The site on the Veg protein from Fructilactobacillus poses a problem of mixed chemistry. Its strands and loops carry acidic side chains close to nonpolar ones, so an antibody must cover hydrophobic surface while accommodating charged groups that are costly to strip of water.

Target sequence: MNLPDIKSWIKGHLGSDIKVTEQAGRKRTNEYEGVLSEVFPAVFIVDLESNEQPAQASFTYSKILTEDIEVTFINKD

Starting antibody Fv: VH: EVKLLESGGGLVKPGGSLKLSCTASGIAFSKSRMSWVRQIPEKRLEWVASIYIRGNTYYPDSVAGRFTISRDNVRNILYLQMSSLRSEDTALYYCARGVSFDYWGQGTLVTVSS VL: DIVMTQAAFSNPVTLGTSASISCRSTKSLLLDDDYTFLYWYLQKPGQSPQLLIYQGSERFSGVPNRFSSSGSGTDFTLRISRVEAEDVGVYYCAQTLEVPYTFGGGTKLEIK

Folding the sequences together gives this model.
Amino acid sequence: MNLPDIKSWIKGHLGSDIKVTEQAGRKRTNEYEGVLSEVFPAVFIVDLESNEQPAQASFTYSKILTEDIEVTFINKD
Amino acid sequence: EVKLLESGGGLVKPGGSLKLSCTASGIAFSKSRMSWVRQIPEKRLEWVASIYIRGNTYYPDSVAGRFTISRDNVRNILYLQMSSLRSEDTALYYCARGVSFDYWGQGTLVTVSS
Amino acid sequence: DIVMTQAAFSNPVTLGTSASISCRSTKSLLLDDDYTFLYWYLQKPGQSPQLLIYQGSERFSGVPNRFSSSGSGTDFTLRISRVEAEDVGVYYCAQTLEVPYTFGGGTKLEIK
Repeated sequence: MNLPDIKSWIKGHLGSDIKVTEQAGRKRTNEYEGVLSEVFPAVFIVDLESNEQPAQASFTYSKILTEDIEVTFINKD
Repeated sequence: EVKLLESGGGLVKPGGSLKLSCTASGIAFSKSRMSWVRQIPEKRLEWVASIYIRGNTYYPDSVAGRFTISRDNVRNILYLQMSSLRSEDTALYYCARGVSFDYWGQGTLVTVSS
Repeated sequence: DIVMTQAAFSNPVTLGTSASISCRSTKSLLLDDDYTFLYWYLQKPGQSPQLLIYQGSERFSGVPNRFSSSGSGTDFTLRISRVEAEDVGVYYCAQTLEVPYTFGGGTKLEIK
């Protein structure tokens, strides 16, 4: 999958529940769960679940291409 | 074509209430963060409310407890219920889309005066 | 709260020359080295604000390439090459990194 295909795939899931797994070194991963809230040309924004202050995370599409992050969409229809 | 149109502004006395509406077309409304931003005439812009895709809402201290943002995802309407209005709430109220406020309406004027 | 600071006026410029407008934040707006939550808006006389620049440096759709923005996580400059009469208005910077979302006080661009 090339970079334009990745961008198109992510854009098609705007507003969906999303899980992002990030490689954190030392064979560790960080996991982010939330809603895909914005799709910009180079990055996408995830609204994270938070009780007090809105939290958000940003990721580049190139990190999907390099497999530094893995993206899974969760349909809760 | 994206269109955001505010309505419901007017003259109200201090302590009064007013409900603003913003109709939206040309955007994926239910999948967008939506916000209200106000502008005191010839003064700075001030963010006053946001509603996130899952329905969480956020406010600055200046309006917290007095203003309530809500949305109707079926009719694509954003609301701002204002109560306990003060003279310093006099402003042009815009609705705006997304993380970047990439689209704005033309605004609806709220005047709070005795 | 993140304070966004702008000068109220730019120096008046001659049509066809460059202008620069500065914005400073009290906290870095760069998240995870990926996205800078800094935006620039133009409010032309009698109009609502319109987005010019997002992500600190990216032009919004339809914005001429004579507009550009540069900066670090706390200091940003909007540059307008070849200023045109339609560029007259008030330029605002803003952040949406954390609530309360805040705007600069606006910088009025004037033509000589």

All structures and effects described here come from computational prediction and may not reflect real binding. Numbering is sequential along each chain. Antibody residues are marked VH or VL, and the others belong to the target. Each mutant is compared with the parent, the best design up to that point.

## VH Val99 to Lys

VH Val99, in CDR-H3, packs against target Glu38 and makes a backbone hydrogen bond to it. The Lys mutant is predicted to bind far more weakly than the parent. No reliable bound arrangement emerges. Although Glu38 offers an opposite charge, the position probably suits a nonpolar side chain better.

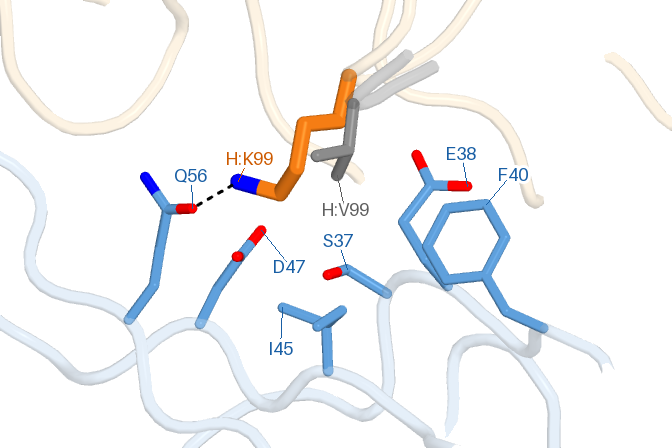
VH Val99 to Lys near Glu38 and Phe40, with the old side chain gray, the new one orange and target residues blue. Throughout, dashed lines are the polar contacts of just the one model drawn; the text follows the consensus of the predictions, so the two can differ.

## VL Glu98 to Thr

VL Glu98, in CDR-L3, only grazes target Gln53. Substituting Thr leaves the predicted affinity about the same. Thr makes no lasting contact, suggesting that this position is peripheral.

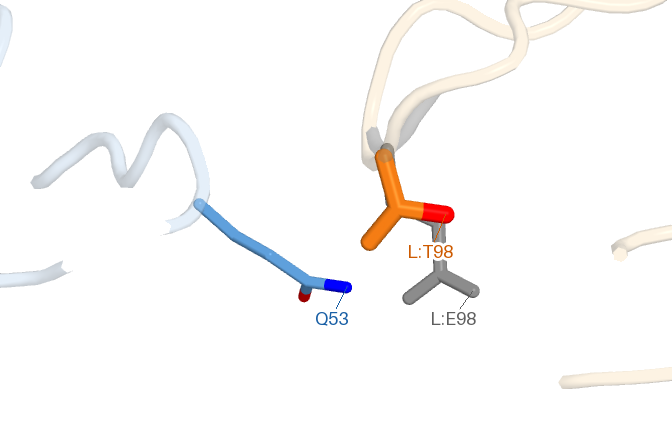
VL Glu98 to Thr, with target Gln53.

## VH Val99 to Ile

Ile adds one carbon to the branched side chain that rests on Glu38. With this substitution, the antibody is expected to bind more readily. Ile keeps both interactions with Glu38 and also reaches Phe40, probably burying more hydrophobic surface without introducing a charge. This mutant becomes the parent.

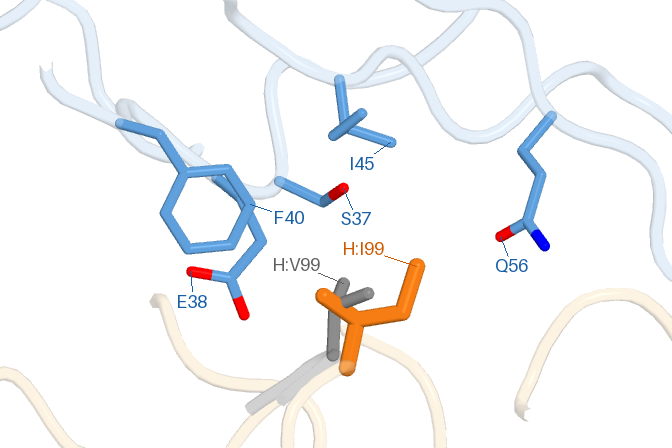
VH Val99 to Ile, with target Glu38, Phe40 and Ile45.

## VH Tyr52 to Phe

VH Tyr52, in CDR-H2, lies against target Asp47 and Pro54. The Phe mutant is predicted to bind more strongly than the parent. The ring keeps both contacts, so the hydroxyl may have been paying a desolvation cost for little return.

Other contacts shift too. VH Arg54 meets Gly34, VH Ile99 meets Gln56, and VH Tyr58 hydrogen-bonds to the Ser50 backbone, while VL Thr96 loses its backbone bond to Gln56. The substitution is carried forward.

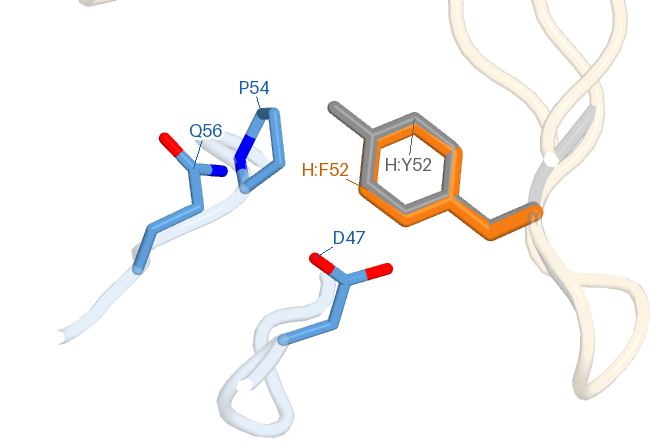
VH Tyr52 to Phe, with target Asp47, Pro54 and Gln56.

## VL Asp34 to Thr

VL Asp34, in CDR-L1, touches target Thr60 and forms a salt bridge with Lys63. Changing it to Thr has little effect on the computed affinity. Thr rests on Ser58 and Phe59 instead, so either the bridge is worth little or the new packing offsets its loss. The parent keeps Asp.

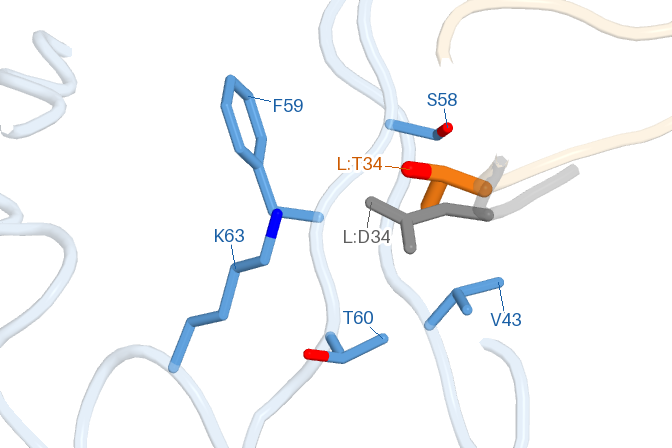
VL Asp34 to Thr, with target Ser58, Phe59, Thr60 and Lys63.

## VH Arg54 to Tyr

VH Arg54, in CDR-H2, forms salt bridges with target Asp17 and Glu49, hydrogen-bonds to the Gly34 backbone, and packs along Gly34, Val35 and Glu49. With Tyr here, the antibody is expected to bind far less readily.

Tyr preserves the packing and hydrogen-bonds to Glu49, but both bridges and the bond to Gly34 disappear. Elsewhere, VH Lys31 leaves Leu14 and VL Thr96 regains its bond to Gln56. A neutral ring seems a poor replacement for a cation between carboxylates.

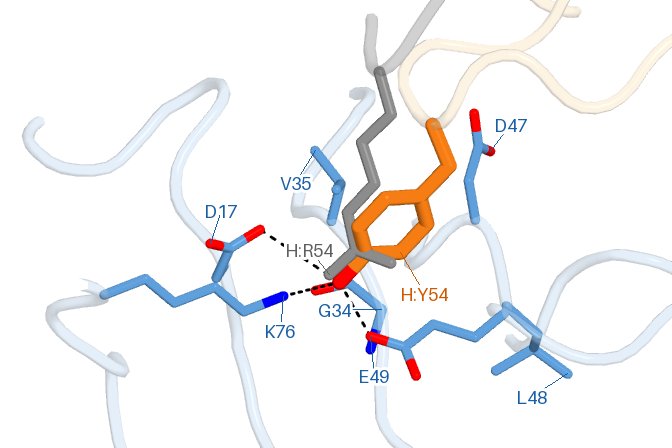
VH Arg54 to Tyr, with target Asp17, Gly34, Val35 and Glu49.

## VH Arg54 to Leu

Leu offers a purely aliphatic side chain where Arg engages Asp17, Glu49 and Gly34. This mutant is predicted to bind far more weakly than the parent. The model finds no dependable placement for it, consistent with a need for charge and hydrogen-bond donors here.

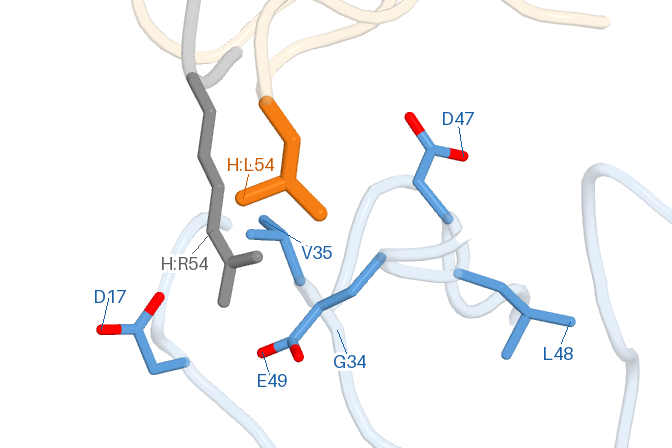
VH Arg54 to Leu, with target Asp17, Val35 and Glu49.

## VL Glu98 to Asp

Asp shortens the acidic side chain that brushes Gln53. The predicted affinity is essentially unaltered, and the contact remains marginal. VH Arg54 loses its Gly34 packing and its Glu49 bridge in this model, hinting that these matter less than its other interactions. The parent stays.

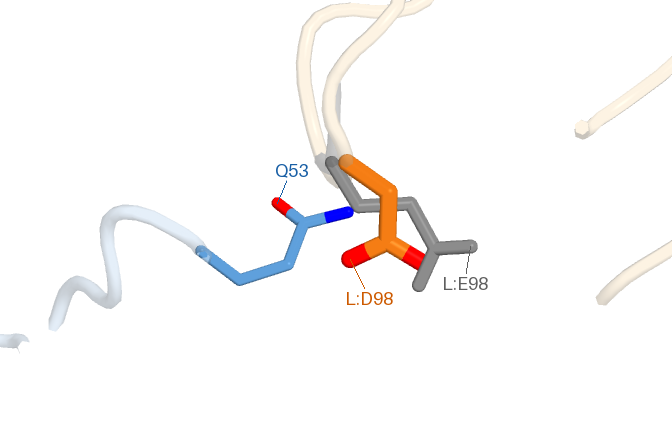
VL Glu98 to Asp, with target Gln53.

## VH Ala28 to Thr

VH Ala28, in CDR-H1, has no consistent contact with the target. Carrying Thr, the antibody is expected to bind as before. Thr also finds no partner, probably because the position is out of reach, and Ala is retained.

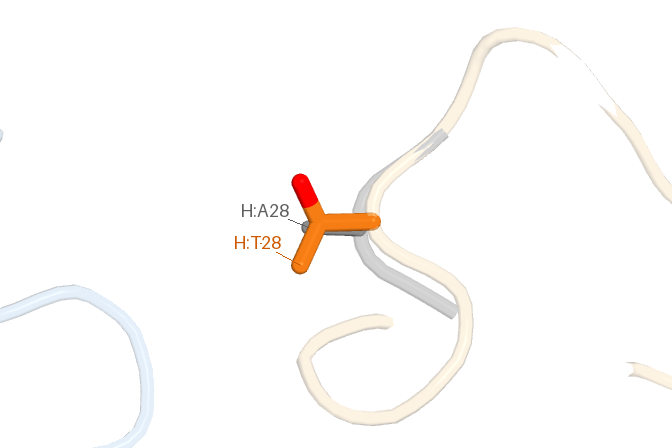
VH Ala28 to Thr, with no target residue near enough to draw.

## VH Tyr58 to Phe

VH Tyr58, in CDR-H2, packs on target Pro54 and hydrogen-bonds to the Ser50 backbone. The Phe mutant is predicted to bind on par with the parent. It keeps the packing and loses the bond, which may be worth little more than a bond to water. Tyr remains.

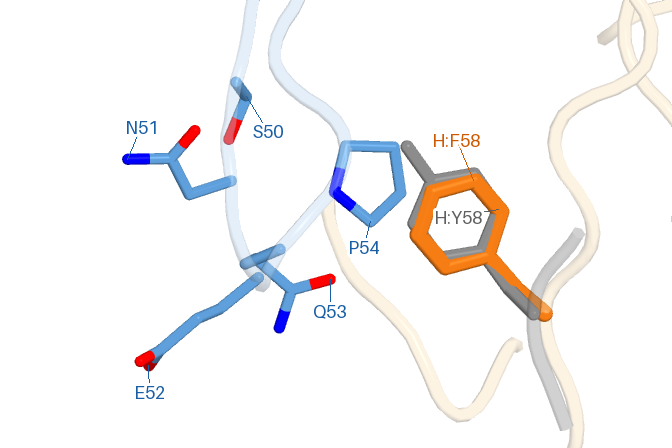
VH Tyr58 to Phe, with target Ser50 and Pro54.

## VH Gly98 to Glu

VH Gly98, in CDR-H3, sits just within reach of target Glu38. Substituting Glu sharply decreases the predicted affinity.

The new side chain scarcely meets Glu38, but its neighbors suffer. VH Arg97 loses its salt bridge to Glu38, and VH Ile99 loses its backbone bond to Glu38 and its Phe40 packing. New contacts with Ile45, Pro41 and Gln56 apparently do not compensate. Charge repulsion, loss of glycine's backbone freedom, or both may displace the loop.

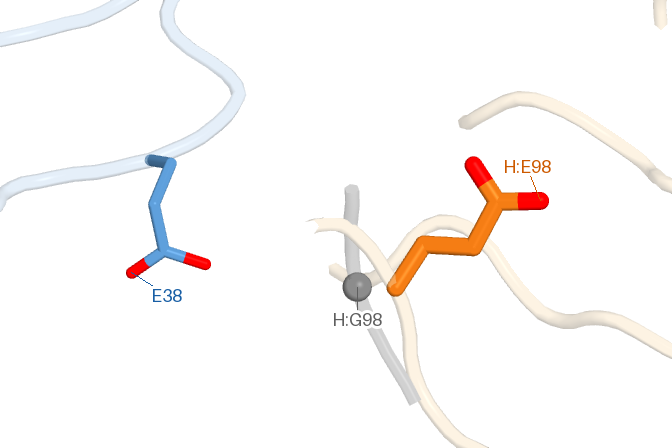
VH Gly98 to Glu, with target Glu38.

## VL Leu31 to Asn

VL Leu31, in CDR-L1, rests against target Ala57 in the parent. With Asn, the antibody is expected to bind more readily. Asn only skims Ser58, while VL Tyr35 now packs against that residue. A polar side chain may let the loop settle more closely, though the contacts do not fully explain the gain. This mutant becomes the parent.

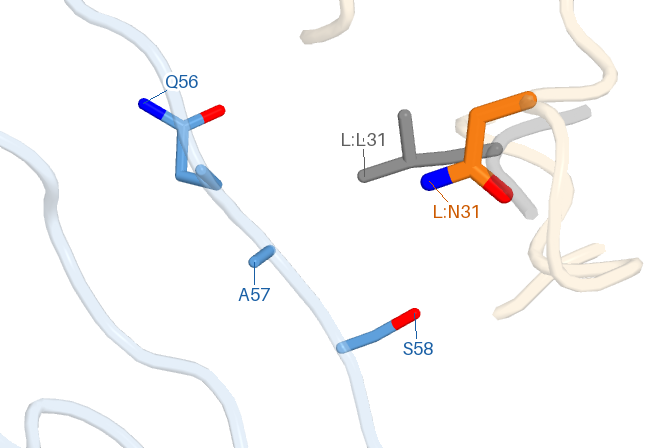
VL Leu31 to Asn, with target Gln56, Ala57 and Ser58.

## VH Arg33 to Gln

VH Arg33, in CDR-H1, forms a salt bridge with target Asp47. The Gln mutant is predicted to bind more weakly than the parent. Shorter and neutral, Gln holds no steady contact, probably leaving Asp47 without a countercharge.

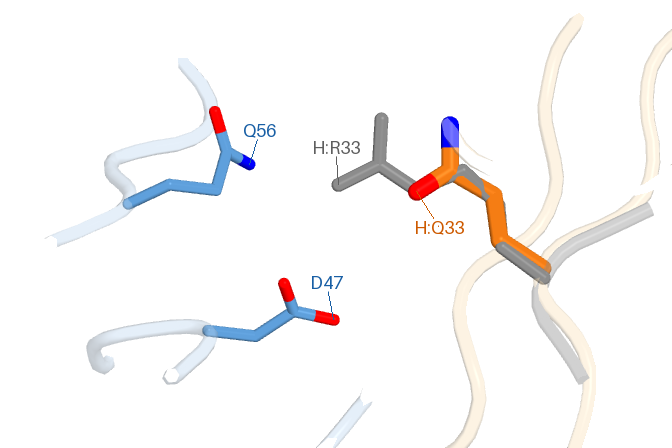
VH Arg33 to Gln, with target Asp47 and Gln56.

## VH Arg54 to Leu with VL Asn31

In the present parent, VH Arg54 still engages Asp17, Glu49, Gly34 and Val35, and also lies near the like charge of target Lys76. Substituting Leu again greatly decreases the predicted affinity. This time a bound arrangement emerges, with Leu touching only Val35. Any relief of repulsion from Lys76 appears small beside the lost polar interactions.

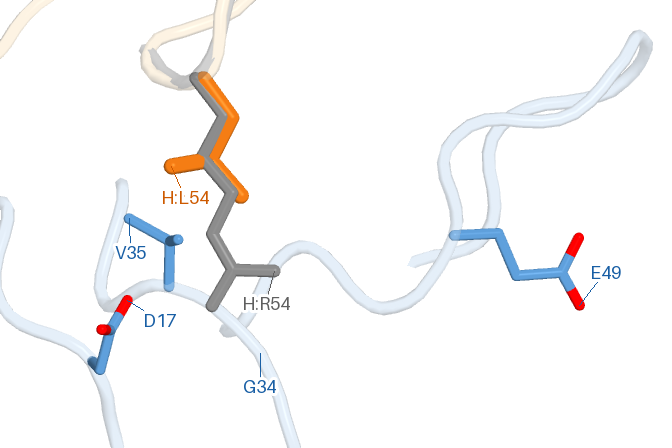
VH Arg54 to Leu, with target Asp17, Gly34, Val35 and Glu49.

## VH Ser100 to Met

VH Ser100, in CDR-H3, makes glancing contact with target Phe40. With Met, the antibody is expected to bind far less readily. Met packs on Phe40, but VH Ile99 no longer does, and VH Arg33 gains a hydrogen bond to Gln56. The larger side chain may crowd its neighbor off the ring, although that exchange alone hardly explains so large a loss.

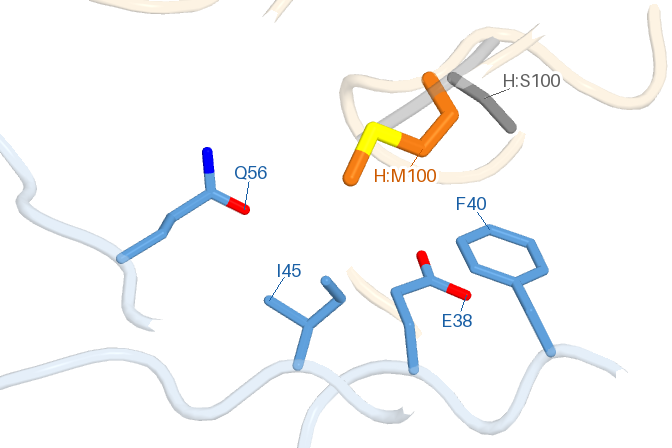
VH Ser100 to Met, with target Glu38, Phe40 and Ile45.

## VH Phe52 to His

VH Phe52 packs against target Asp47 and Pro54. The His mutant is predicted to bind more weakly than the parent. His keeps only the Pro54 contact. As with Tyr, a more polar ring seems less suited to this position than Phe.

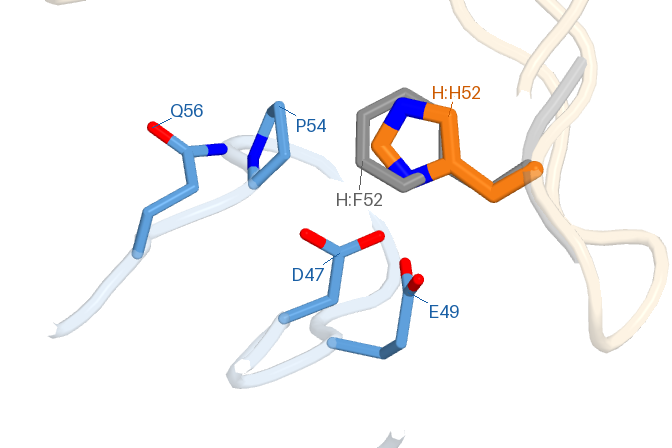
VH Phe52 to His, with target Asp47 and Pro54.

## What the site favors

The best design combines VH Val99 to Ile, VH Tyr52 to Phe and VL Leu31 to Asn. Its interface is confidently modelled, and its predicted binding is far better than that of the starting antibody.

Final sequence: VH: EVKLLESGGGLVKPGGSLKLSCTASGIAFSKSRMSWVRQIPEKRLEWVASIFIRGNTYYPDSVAGRFTISRDNVRNILYLQMSSLRSEDTALYYCARGISFDYWGQGTLVTVSS VL: DIVMTQAAFSNPVTLGTSASISCRSTKSLLNDDDYTFLYWYLQKPGQSPQLLIYQGSERFSGVPNRFSSSGSGTDFTLRISRVEAEDVGVYYCAQTLEVPYTFGGGTKLEIK

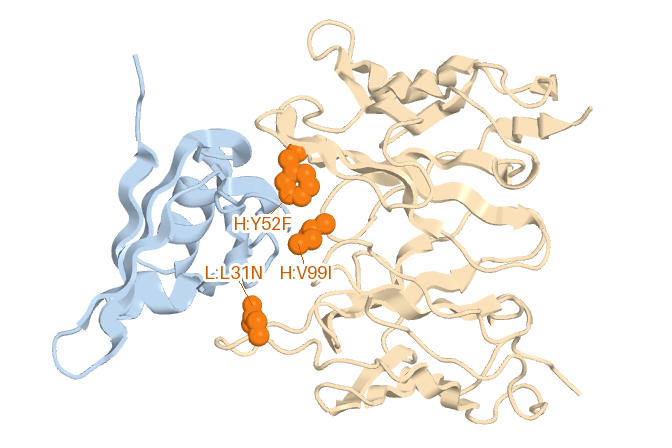
The final complex, with the target pale blue, the antibody pale orange and the substituted side chains as orange spheres.

The predictions favor arginines facing the target's carboxylates: VH Arg54 at Asp17 and Glu49, and VH Arg33 at Asp47. VH Arg97 pairs with Glu38, although it is never substituted. Alongside these charges, the predictions favor nonpolar packing, with VH Phe52 on Asp47 and Pro54, and the branched VH Ile99 on Glu38 and Phe40. On the light chain, they prefer polar VL Asn31 to Leu, near where VL Tyr35 covers Val43, Ile45 and Ser58.

VH positions 28 and 58 and VL positions 34 and 98 tolerate the substitutions tried. The changes to avoid, by the same predictions, are neutral replacements for VH Arg33 or Arg54, a polar ring at VH 52, Lys at VH 99, and acidic or bulky side chains in place of the small VH Gly98 and Ser100, respectively.